User: The target is a putative pterin-4-alpha-carbinolamine dehydratase.

Target sequence: MEKLSVTEIETKLKTLDSWEYIDGAIETSLEFGNFKEAFATMTRIAFECELQGHHPDWSNVYKSLNIRLNTHDAGGVTEKDFKLAKAIENIVFGE

Starting minibinder: GLSEYDYRAMFRKQMQRTRRAAAKIPKFDKNSSPAEVLKALKVKRALYRKAFDKFVEENDSPDAIEVADAALEKNLKALKDLAEEYGVEGYNQ

Predicted starting complex, target first:
């Protein structure tokens, strides 16, 4: 799977909410009402990651979650990253 | 003090909170009618503006406002570009 050009990435970002292309990855910052909500949401995202076979570089501090997506084998951002980003948005924002 | 990156992350968090508190945004794809797309884009536009208003109420520094304004402009431009791509009329009203 080939990495996307910067132009392709910026075009695809228009359909997502609050993601940015930063340092070779697409990144979002999430804030939840409490730690339980953050942890439950991470668990739901983790199941989706396993279903897709693709996993983020992410960090959680209390109720904050930062997610970065890229495809190491491609050396950049690919369609896999956008597929997972869309699924994460569906989980975070609900159906 | 906080960096530009920090303010962008804070604004992204406000956007996500505002969206999660709001009614569902109608979804659309390449097969959606222009009317469906218009409705969705107007709801999203209102949410972006609401998130900006809430952010500047809580963050009155000139640097925070500058970052939030730039982010709002970028988000609004993306919606306008989508309206043009889908041939949507009436979006600018």

Every structure and binding effect here is computed, not measured.

Is R12D expected to increase the binder's affinity for the target?

Expert: No; a large decrease is expected. R12, in the binder's first helix, forms salt bridges with target E20 and E27 and hydrogen-bonds to S29. The variant cannot be placed reliably, probably because aspartate brings negative charge to an acidic patch.

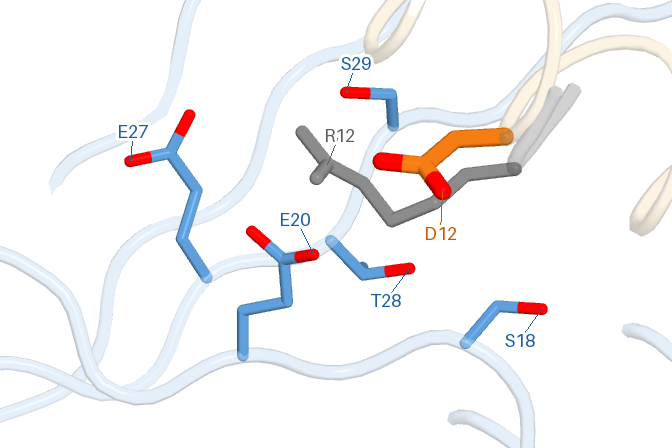
R12D laid onto the earlier pose near target E20, E27 and S29, with the old side chain gray, the new one orange and target residues blue. Here and below, any dashes link polar atoms that lie close in one sampled model; only those that persist from model to model count as bonds in the text.

User: Would ordering Q16F give me a better binder?

Expert: Yes, a far better one is predicted. In helix 1, Q16 touches target S18, L30 and F93 and hydrogen-bonds to T28. Phenylalanine lies against L30, E31, F32, V92 and F93, a largely hydrophobic patch that seems to suit its ring. This becomes the working design.

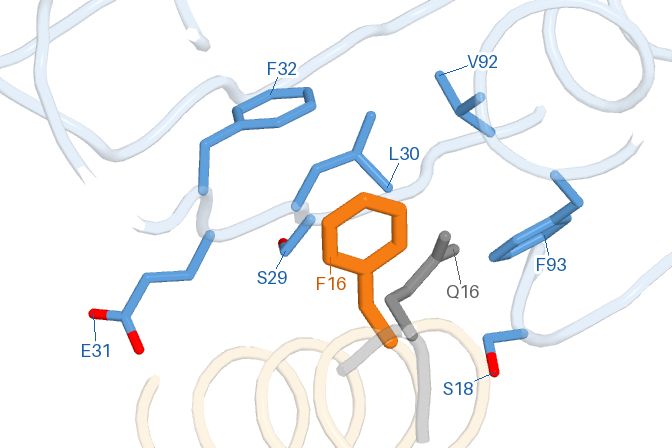
Q16F beside target L30, F32, V92 and F93.

User: Does Y48F represent an improvement in binding?

Expert: No; predicted binding is neither better nor worse. Y48, in helix 2, only grazes target L16 and D17, so little seems lost when phenylalanine makes no lasting contact. Y48 stays.

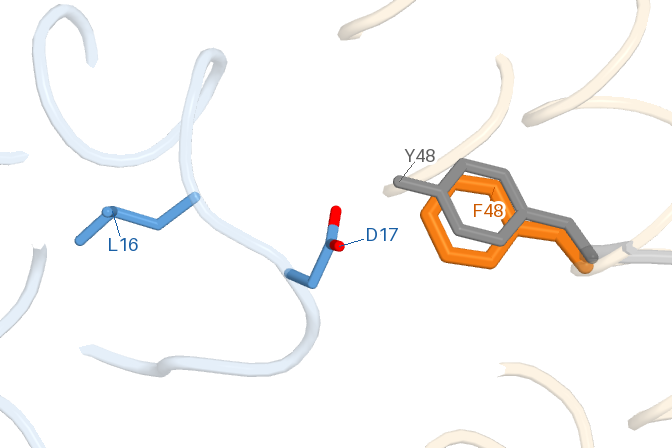
Y48F near target L16 and D17.

User: Is Y5I/F16N expected to increase affinity?

Expert: No; a decrease is expected. Y5, in helix 1, rests on target I22 and hydrogen-bonds to E27; isoleucine does neither. N16 hydrogen-bonds to target S18, T28 and the S29 backbone, but covers less of the hydrophobic patch. Either substitution could be responsible.

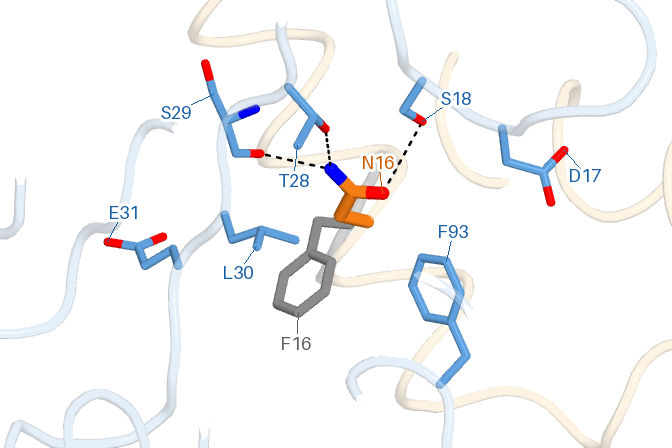
F16N among target S18, T28, S29, L30 and F93.

User: Would L79A give me a better binder than I have now?

Expert: No, an equivalent one is predicted. Neither leucine nor alanine at this helix 3 position holds a contact with the target, which probably explains the tolerance. L79 stays.

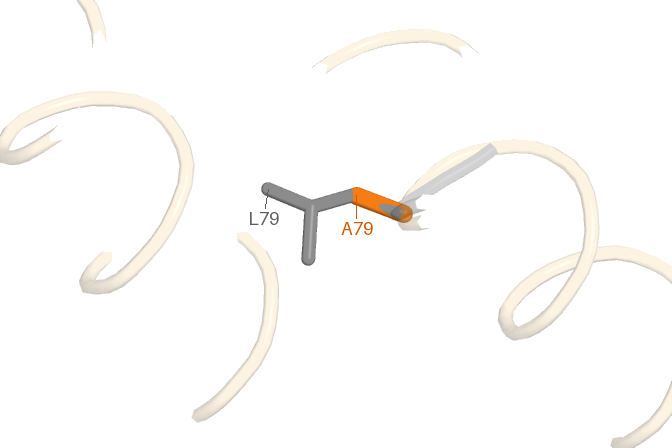
L79A, with no target residue close enough to draw.

User: Does R17H improve binding?

Expert: No, a large regression is predicted. R17, in helix 1, forms a salt bridge with target E31. Histidine is shorter and mostly uncharged, so it probably cannot maintain that pairing, though the variant has no dependable pose to inspect.

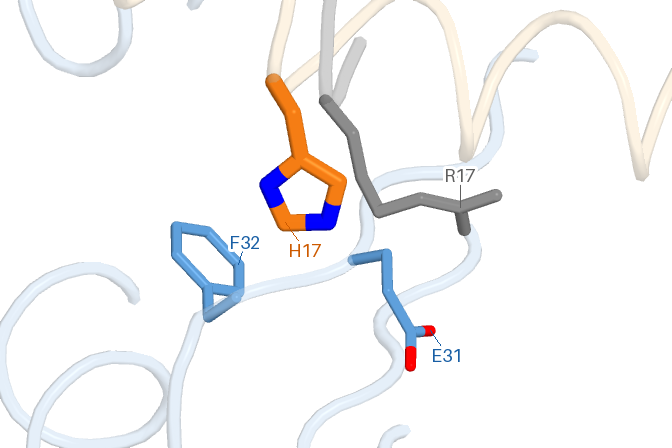
R17H near target E31 and F32.

User: Should I expect higher affinity from Y5R/K13A?

Expert: No; lower affinity is expected. R5 forms salt bridges with target D23 and E27, but gives up the I22 contact and approaches the like-charged R68. Binder K13, also in helix 1, lies along target S29 and E31 and hydrogen-bonds to S64, whereas alanine only brushes S29 and E31. The two effects cannot be separated here.

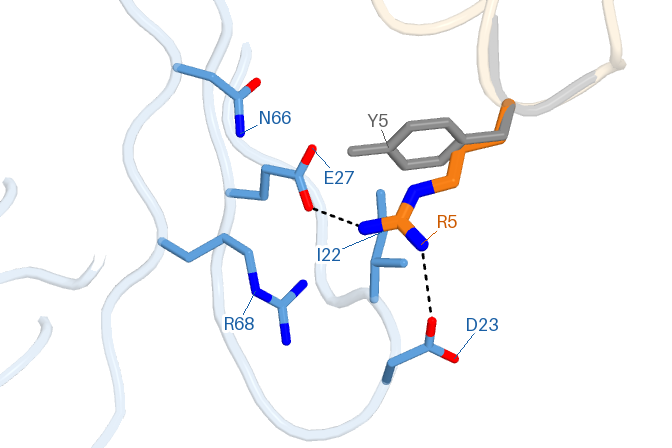
Y5R among target I22, D23, E27 and R68.

User: Would ordering F16A get me a better binder?

Expert: No, a much worse one is predicted. Of the ring's target contacts, alanine keeps only L30, and binder R12 loses its salt bridge to target E27 and its packing against S29. Both changes may contribute.

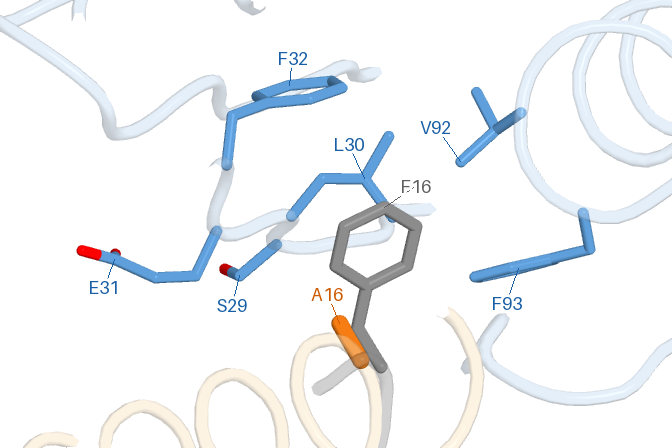
F16A facing target L30, F32, V92 and F93.

User: Is K13Q an improvement?

Expert: No, it is a large regression in predicted binding. Lysine contacts target S29, E31 and S64, while the glutamine design has no trustworthy placement. Losing positive charge near E31 may matter, but the contacts do not explain why this fares worse than Y5R/K13A.

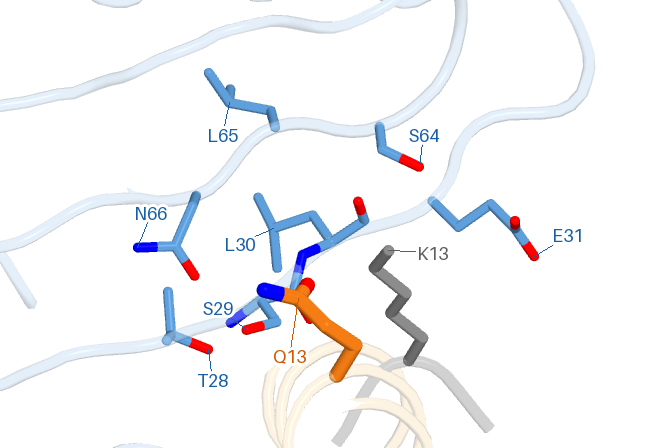
K13Q laid onto the earlier pose near target S29, E31 and S64.

User: Is A71M expected to raise affinity?

Expert: Yes, an increase is expected. A71, in helix 3, has no lasting target contact, while methionine just reaches target E20. Binder R8 also gains packing against E20, and binder M15 against target S18, so the benefit may be indirect. A71M joins Q16F in the working design.

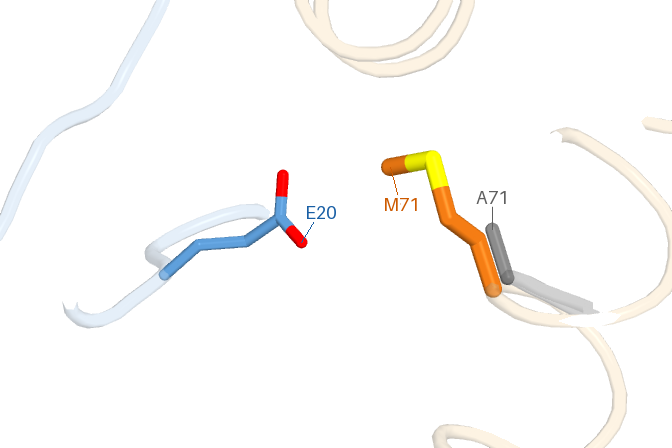
A71M near target E20.

User: Would F16I give me a better binder?

Expert: No, a far worse one is predicted. Isoleucine touches target S18, L30 and F93 but misses E31, F32 and V92. Hydrophobicity alone seems insufficient, and its branched shape may fit poorly.

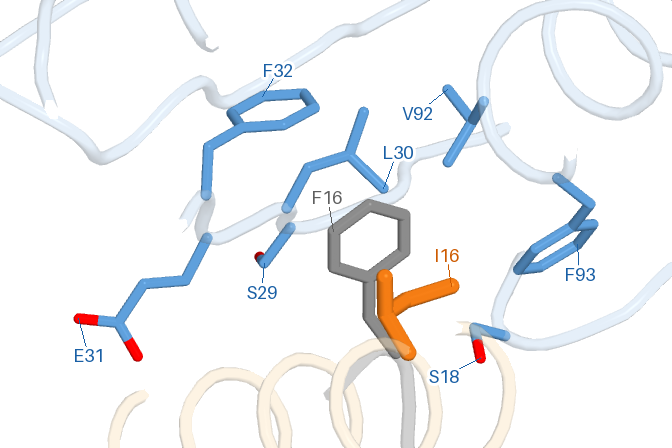
F16I beside target S18, L30, F32, V92 and F93.

User: Does R17Q represent an improvement?

Expert: No, computed binding regresses sharply. Neutral glutamine loses the salt bridge to target E31, again suggesting that charge matters here. Binder R12 and M15 also lose their packing against target S18, and binder K13 its hydrogen bond to target S64.

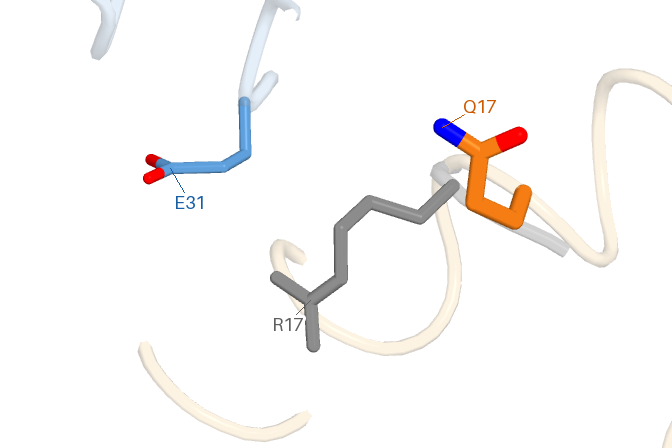
R17Q near target E31.

User: Is Y5E/R12P expected to increase affinity?

Expert: No; a large decrease is expected. Binder Y5 and R12 both engage target E27, and no reliable pose emerges with them replaced. Glutamate may repel E27, while proline removes R12's charge and may distort helix 1.

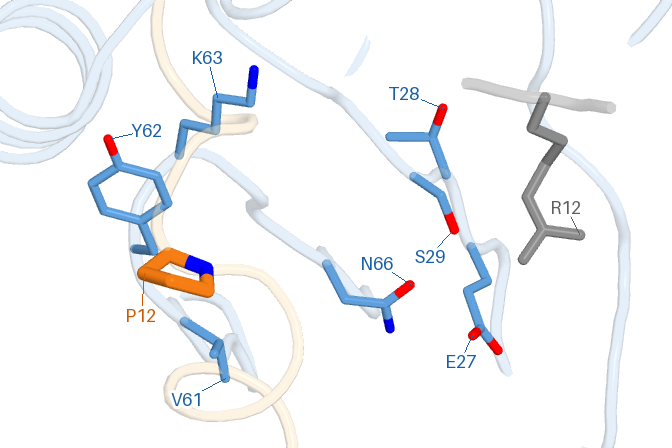
R12P laid onto the earlier pose near target E27, T28 and S29.

User: Would going back with F16Q give me a better binder?

Expert: No, a worse one is predicted. Glutamine keeps target L30 and F93 but loses E31, F32 and V92. Binder R20 also trades its hydrogen bond to the target V92 backbone for simple packing. The polar amide seems a poorer match than the ring.

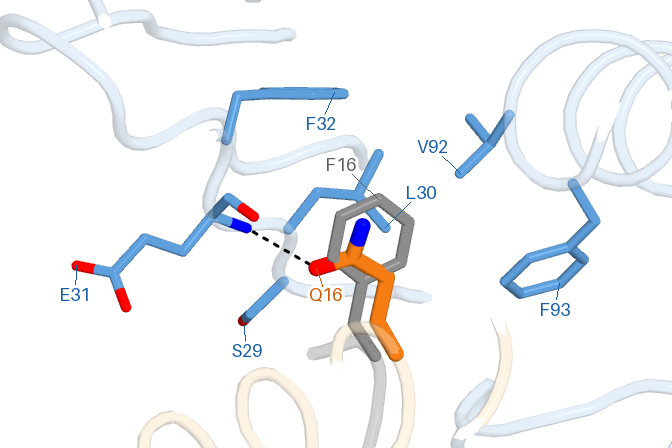
F16Q facing target L30, F32, V92 and F93.

User: Does R12S/R19D improve binding?

Expert: No, a large regression is predicted. In helix 1, R12 pairs with target E20 and E27, and R19 with target D17 and E95. The variant cannot be placed with confidence, plausibly because it removes positive charge and adds negative charge opposite these acids. Neither substitution can be singled out.

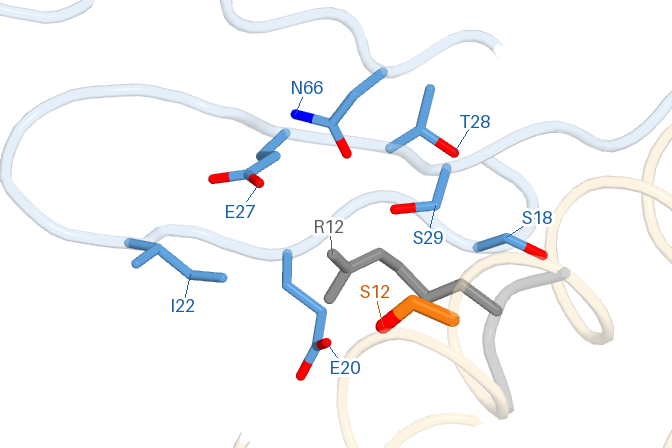
R12S laid onto the earlier pose near target E20, E27 and S29.

User: Is A23G/N75K expected to increase affinity?

Expert: Yes, an increase is expected. Neither original residue holds a target contact. G23, in a loop, skims target F93, while K75, in helix 3, hydrogen-bonds to the backbone of target L16 and D17, probably helped by lysine's reach. Among other shifts, binder L82 meets target K14, and binder R19 loses its salt bridge to target D17. Both substitutions enter the working design, their separate contributions unknown.

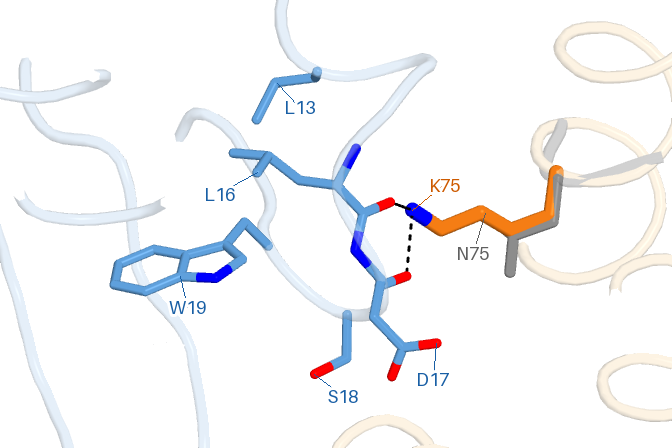
N75K beside target L16 and D17.

User: Would ordering F16G give me a better binder?

Expert: No, an equivalent one is predicted. Glycine gives up the ring's packing and only grazes target F93. Binder K13, R19 and R20 gain contacts with target L30, D17 and V92, respectively. These may compensate in this newer background, but the contacts do not clearly explain why glycine is tolerated when alanine is not. F16 stays.

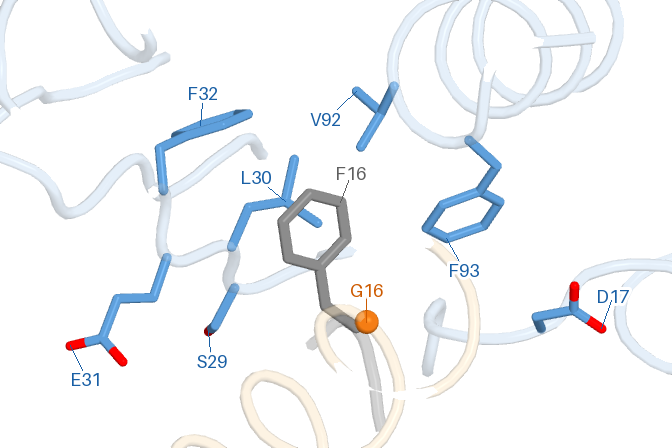
F16G near target D17, L30, V92 and F93.

User: Is K74T an improvement?

Expert: No; modelled binding is about the same. K74, in helix 3, forms a salt bridge with target E10 that threonine loses, so that pairing apparently adds little. K74 stays.

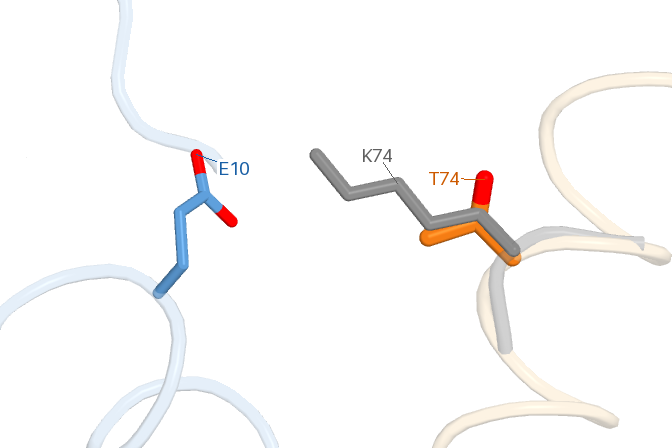
K74T near target E10.

User: Is R17K expected to increase affinity?

Expert: No; essentially no change is expected. Lysine keeps the salt bridge to target E31 and packs against it. Alongside the histidine and glutamine designs, this suggests that position 17 needs a long, positive side chain. R17 stays.

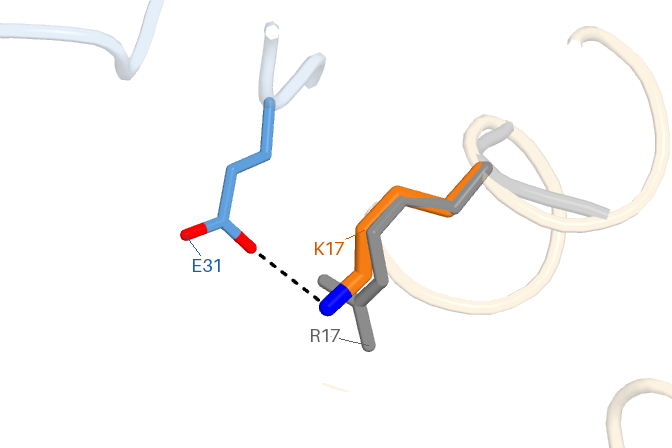
R17K beside target E31.

User: Which design ranks best overall, and what does this target want from a binder?

Expert: The best is Q16F/A23G/A71M/N75K, predicted to bind far better than the start, with a confidently modelled interface.

Its sequence: GLSEYDYRAMFRKQMFRTRRAAGKIPKFDKNSSPAEVLKALKVKRALYRKAFDKFVEENDSPDAIEVADAMLEKKLKALKDLAEEYGVEGYNQ

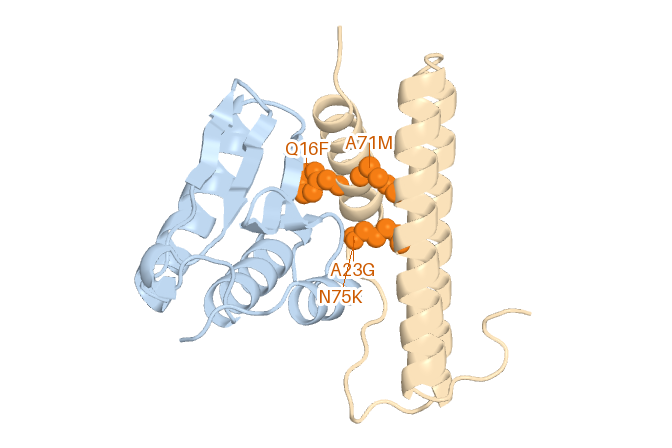
The final complex, with the target pale blue, the binder pale orange and side chains that differ from the start as orange spheres.

The predictions favor a positively charged first helix facing the target's acidic residues: arginine at binder position 12 for target E20 and E27, lysine at 13 for S29, E31 and S64, and arginine or lysine at 17 for E31. At binder position 16, they favor phenylalanine against target L30, F32, V92 and F93. Alanine, isoleucine and glutamine do worse there, although glycine matches it in the final background.

They also favor binder M71, and G23 together with K75. Binder Y5 and R19 look worth keeping, though each is changed only alongside another residue, while Y48F, K74T and L79A make little difference. Above all, the predictions argue against removing positive charge at 12, 13 or 17, or placing an acid opposite target E20 and E27.